Swaps in a nanobody designed against a SPOR domain-containing protein

The target was a SPOR domain-containing protein from an Acidobacteriota bacterium.

Target sequence: MTISCFAATEAQIQSISEGVKRAGLYDRYKERVYGEHIMITVQTRTFNERETVKTILRQAGIAEYIYEEENAA

Starting nanobody, numbered sequentially along the chain: QVQLVESGGGSVQAGGSLRLSCAASGSSFVILRMGWYRQAPGKQRELVAAIYMFGDTKYADFVKGRFTISRDNAKNTVYLQMNSLKPEDTAVYYCKARIVLLSGSYRAHDYWGQGTQVTVSS

In silico complex, binder last:
């Protein structure tokens, strides 16, 4: 499962990236720039990883995030 | 607003090849996933192939290496190269995409193309 969000500020980006590093998930962390929009994506493999990433995003003030299952049709 | 337009369908003899294209057009969007589905008369629509945001692919078992899905990110276009076509591949082929609109709440939506006919005669 991949969890994605759009960050509005550099402070949000820094908060998320540092949280992901501390959780040991930074090798699955990616940023993509779409004009003025910055998309952050984290690949997760377990329920605990998903809950950890959700907590990181919530603590950074992210209101909406997207789930994508890699094997969904 | 996003629109998906398929092209490249047609009639071929068994053993032939076709290349389908599906272009996404509109303003301010991100594609999370694109894929191809097919539907023969009297049958349910079934997955053929999908390509995910970071390049991972999935194929239905009946493809057996005959079809290849690929993507051109600069054109927001996905392709289905169909080789070694069989009469049982005859169907309408639909493009599907899961897309985030950047103009609002960053919600993901599913979009379908109009379909393109593929006919394989023996």

All structures and outcomes were computed rather than measured, with each effect inferred by comparing predicted interfaces.

The first variant combined M53D in CDR2 with R98G in CDR3 and was predicted to strengthen binding. Binder M53 had packed against target M39. In a shifted pose, D53 formed salt bridges with target K30 and R32 and a backbone hydrogen bond with K30, while R98G removed a salt bridge to target E68. An acid beside these basic residues plausibly helped, although neither swap was isolated. This variant became the running best.

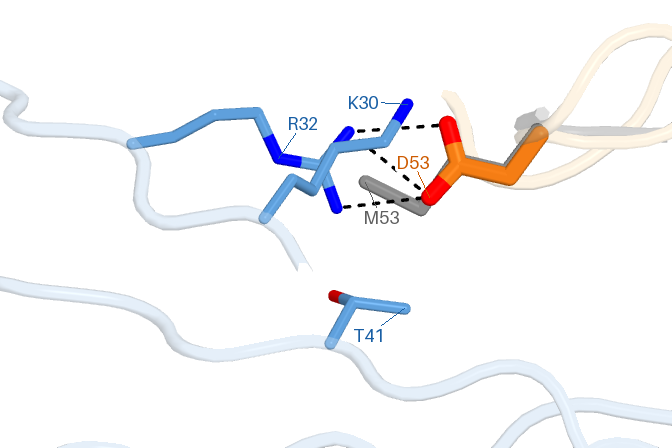
M53D near target K30, R32 and T41, with the old binder laid onto the new pose, the old side chain in gray, the new one in orange and target residues in blue. In every panel, a dashed line is a polar contact in that particular model; the discussion ignores those that don't recur across predictions.

Y106F in CDR3 was predicted to leave binding about the same. The tyrosine had packed on target F6 and hydrogen-bonded to H37. Lacking the hydroxyl, phenylalanine lost that bond but lay against target S4 to F6 and E64 to I66, which may have compensated. The running best was unchanged.

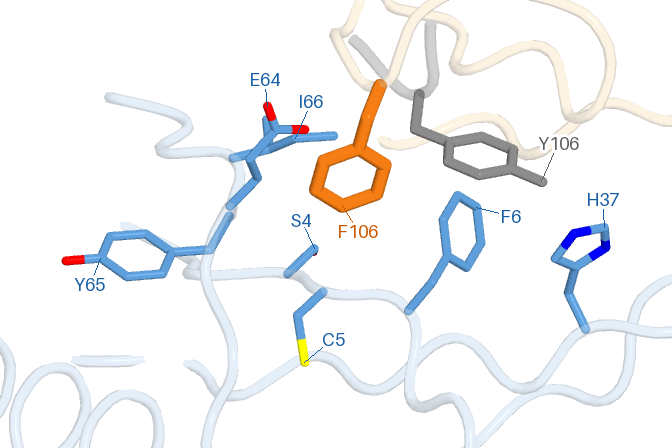
Y106F with target S4, C5, F6, H37, E64, Y65 and I66.

Together, L102P and Y106N in CDR3 were predicted to be tolerated, with no clear gain. Of the leucine's partners, target F6, Y34 and H37, proline retained only Y34, and N106 left F6 and H37 for E64. Binder V100 gained a backbone hydrogen bond with target Y34 and packing on M39, perhaps offsetting these losses. Neither swap was kept.

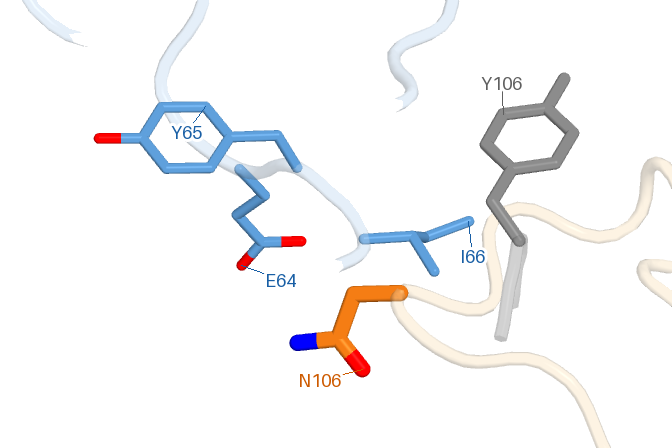
Y106N near target E64, Y65 and I66, with the old binder laid onto the new pose.

A variant carrying Y52T in CDR2 with V100R and R107K in CDR3 was predicted to bind far worse and was discarded. Binder Y52 had rested on target E70, V100 had packed on F6 and I66, and R107 had only grazed I66. A long, charged arginine seemed ill suited to the valine's hydrophobic site, but no reliable pose emerged, and the damage could not be assigned to one swap.

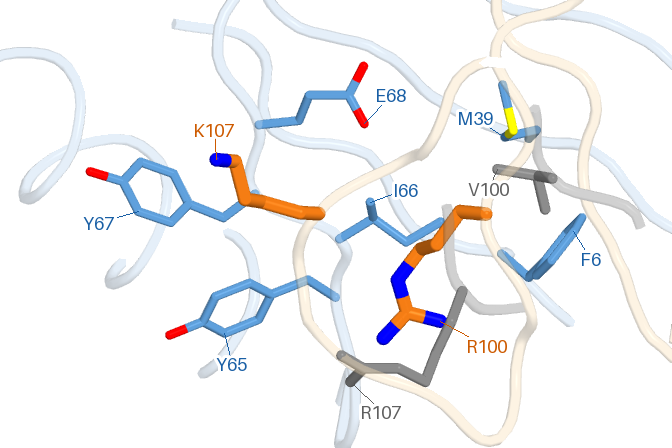
V100R and R107K with target F6, M39 and Y65 to E68.

D53Y with R107K was predicted to weaken binding, and the running best stood. The complex was again too uncertain for new contacts to be read. A neutral tyrosine could not reproduce the salt bridges from binder D53 to target K30 and R32, which offered a likely explanation, although R107K could also have contributed.

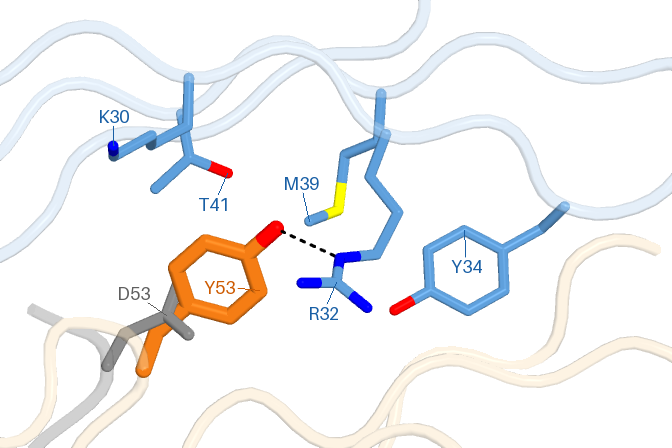
D53Y with target K30, R32, Y34, M39 and T41.

A108L in CDR3 was predicted to be advantageous. Alanine had scarcely reached target I66 and E68, whereas leucine packed against I66, and binder R33 gained packing on E68. The larger hydrophobic side chain probably filled spare room beside the isoleucine. L108 entered the running best.

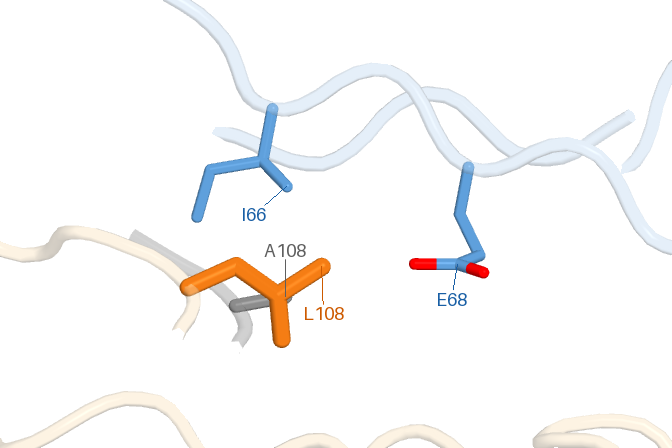
A108L with target I66 and E68.

With R33S in CDR1, the nanobody was predicted to bind better, and the swap was carried forward. The arginine had packed against target E68 and formed a salt bridge with it. Serine hydrogen-bonded to the same glutamate, and binder L108 now packed on it too. This suggested that a small polar group and a close-fitting neighbor suited E68 better than a bulky counter-charge.

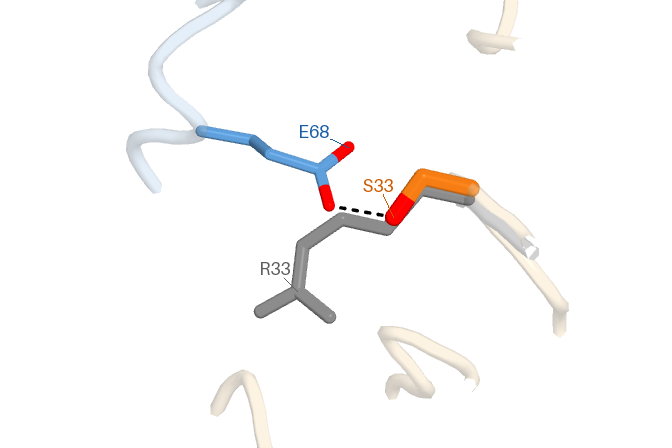
R33S with target E68.

The combination of F29Y in CDR1 with S105G and Y106W in CDR3 was predicted to be damaging and was set aside. Binder position 29 went from no stable contact to brushing target Y34, and position 105 stayed clear of the target. W106 retained packing on target F6 and H37 but lost the tyrosine's hydrogen bond to H37, and binder L102 also lost contact with H37. The larger ring may have fitted poorly in this loop.

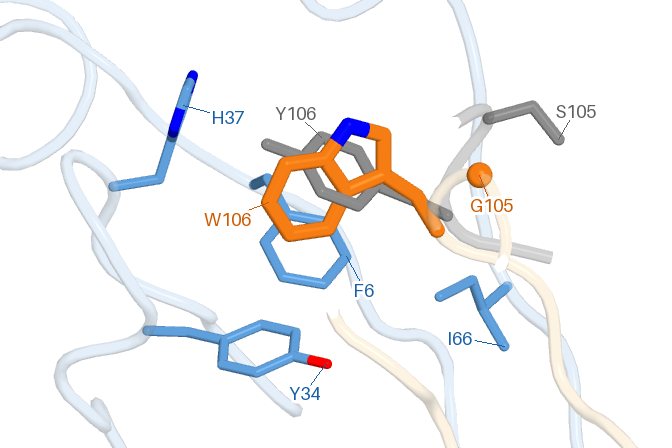
Y106W and S105G with target F6, Y34, H37 and I66.

Pairing F29Y with L102Q was predicted to weaken binding, so neither was adopted. Binder position 29 made no lasting contact before or after. Q102 packed on target Y34 and formed a backbone hydrogen bond with it, but gave up the leucine's packing on F6 and H37, while binder Y106 stopped packing on H37. Poorer coverage of these rings may have mattered, although the tolerated variant containing P102 had also lost such contacts.

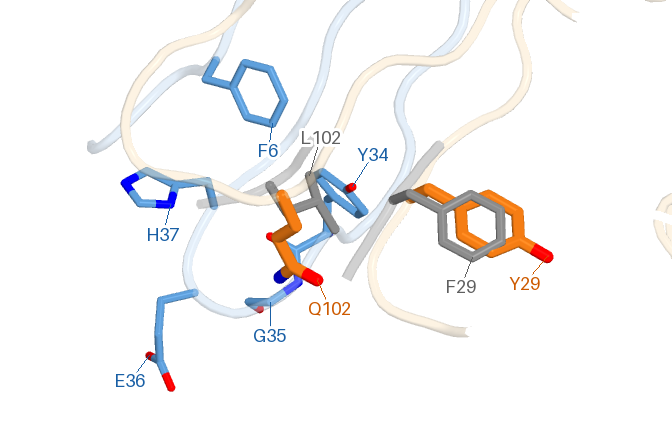
L102Q and F29Y with target F6 and Y34 to H37.

F29Y and S105G together were predicted to make little difference, and the running best was retained. Neither binder position engaged the target with either side chain. By comparison, this implicated Y106W in the earlier three-swap loss and, less directly, L102Q in the preceding one.

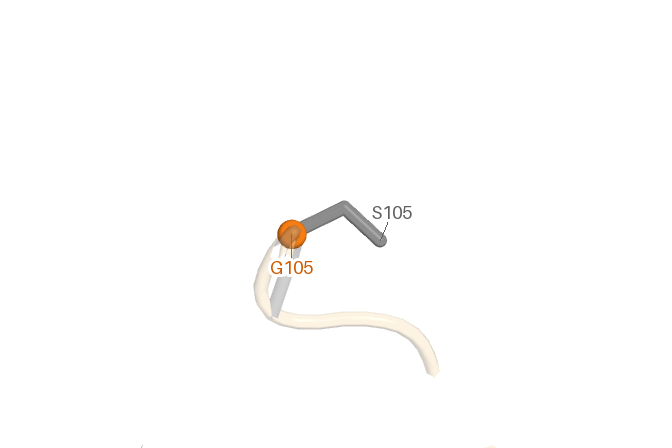
S105G, with no target residue close enough to be drawn.

I31P in CDR1 and L101I in CDR3 were jointly predicted to strengthen binding and gave a new running best. Neither position made a stable target contact before or after, so the contacts did not explain the gain. Proline restricts the backbone and isoleucine branches close to it, so an effect on loop shape was possible.

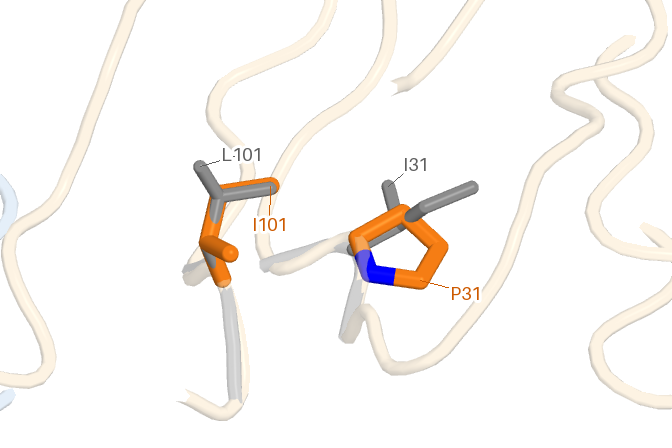
I31P and L101I, with no target residue close enough to be drawn.

The variant with S33R, D53E and L108A was predicted to bind far worse and was dropped. Binder R33 recovered its salt bridge to target E68, but A108 barely reached I66 and E68, where leucine had packed. E53 kept a salt bridge to target R32 and lost both the salt bridge and the backbone hydrogen bond with K30, suggesting that length mattered as well as charge. Because two favorable swaps were reversed at the same time, the cost of D53E itself remained unknown.

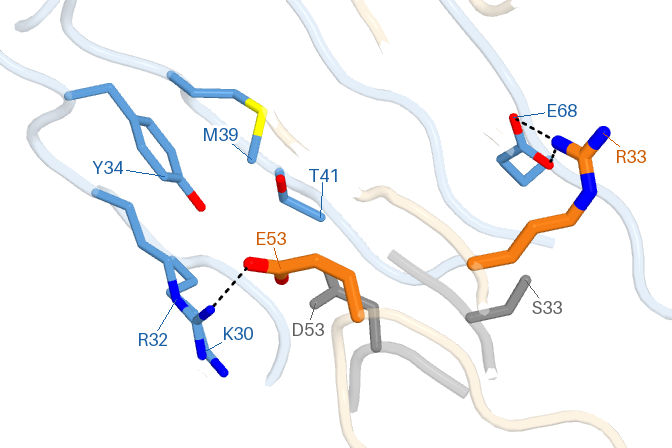
D53E and S33R with target K30, R32, Y34, M39, T41 and E68.

F54L in CDR2, combined with Y106F, was predicted to be severely damaging and was not kept. No dependable pose was obtained. Binder F54 had covered a broad patch comprising target T2, R28 to K30 and T41 to Q43, and Y106 had engaged F6 and H37. Since Y106F alone had been tolerated in an earlier background, loss of the flat ring at position 54 was the likelier cause.

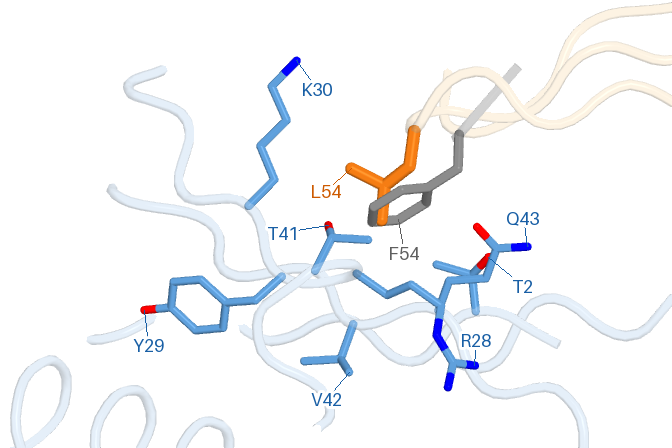
F54L with target T2, R28, Y29, K30, T41, V42 and Q43.

F29Y, S105G and Y106W, now applied to the running best containing P31 and I101, were predicted to strengthen binding. Binder Y29 packed on target Y34, while G105 remained out of contact. W106 lost the hydrogen bond to target H37 but spanned F6, Y34, H37 and I66. Binder V100 gained packing on target Y34 and M39 and a backbone hydrogen bond with Y34, as binder V30 released both residues and L102 left F6. The same swaps had earlier been unfavorable, so P31, I101 or both had apparently allowed a different loop arrangement. All three swaps joined the running best.

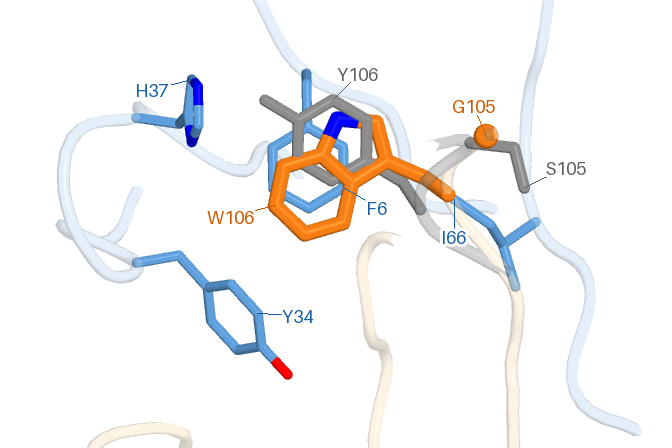
Y106W and S105G with target F6, Y34, H37 and I66.

D53Y with F54M was predicted to weaken binding greatly, leaving the running best in place. Binder Y53 packed on target K30, M39 and T41 but had none of the aspartate's salt bridges or its backbone hydrogen bond. M54 still reached target R28, K30, T41 and Q43 but no longer T2, Y29 or V42. Binder V100 and W106 also lost some packing. The added bulk at position 53 apparently could not offset the loss of charge pairing and aromatic coverage.

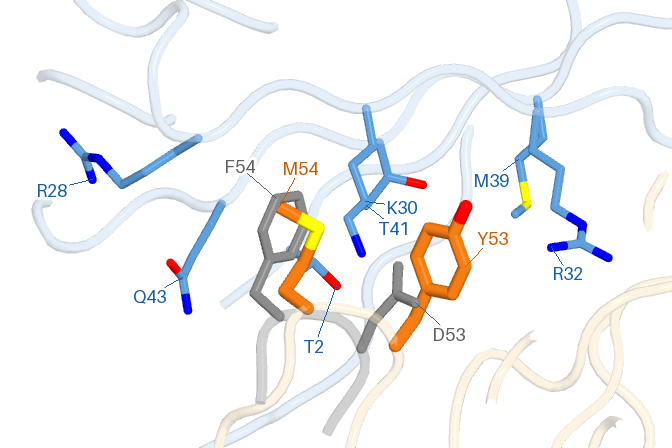
F54M and D53Y with target T2, R28, K30, R32, M39, T41 and Q43.

On its own, L102Q was predicted to be tolerated without improving binding, and it was not adopted. Binder L102 no longer had a stable target contact, and glutamine only skimmed target H37. The position had probably become less sensitive after the contacts around it rearranged.

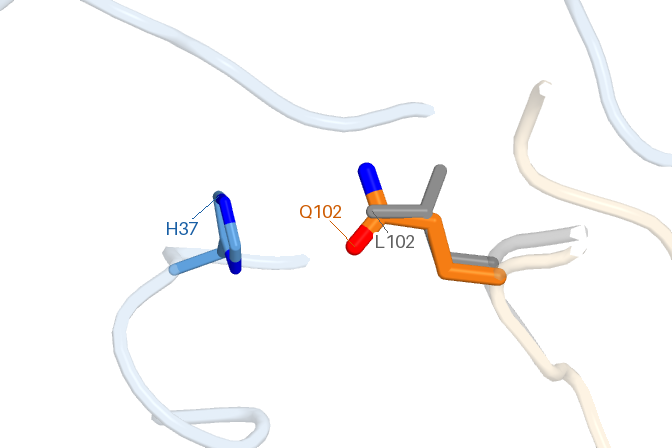
L102Q with target H37.

The overall best design carried F29Y, I31P, R33S, M53D, R98G, L101I, S105G, Y106W and A108L. It had a confidently modelled interface and was predicted to bind far better than the starting nanobody.

Final sequence: QVQLVESGGGSVQAGGSLRLSCAASGSSYVPLSMGWYRQAPGKQRELVAAIYDFGDTKYADFVKGRFTISRDNAKNTVYLQMNSLKPEDTAVYYCKAGIVILSGGWRLHDYWGQGTQVTVSS

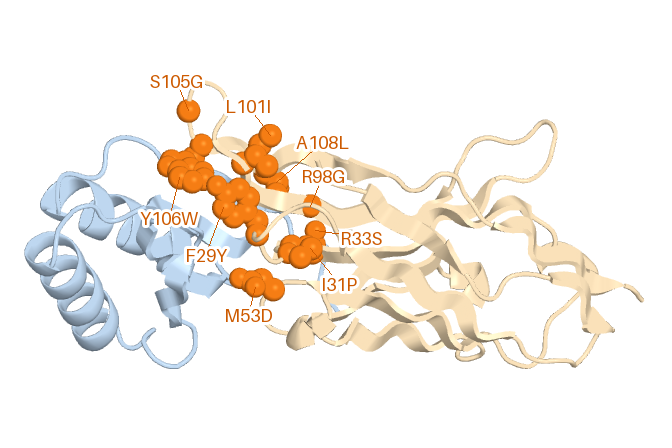
The whole final complex, with the target in pale blue, the binder in pale orange and side chains that differ from the start as orange spheres.

The predictions favored a short acid at binder position 53, paired with target K30 and R32, beside an aromatic ring at 54 covering the patch around target T41. Around target F6, Y34, M39 and I66, they favored compact hydrophobic V100 and aromatic side chains at binder 29 and 106, with W106 suitable only once P31 and I101 were present. Near target I66 and E68, they preferred leucine at binder 108 and a small hydrogen-bonding serine at 33. They argued against arginine at 33 and alanine at 108 and, on evidence from combined swaps only, against lengthening or neutralizing D53, replacing the F54 ring with a nonaromatic side chain, or putting a charge at position 100.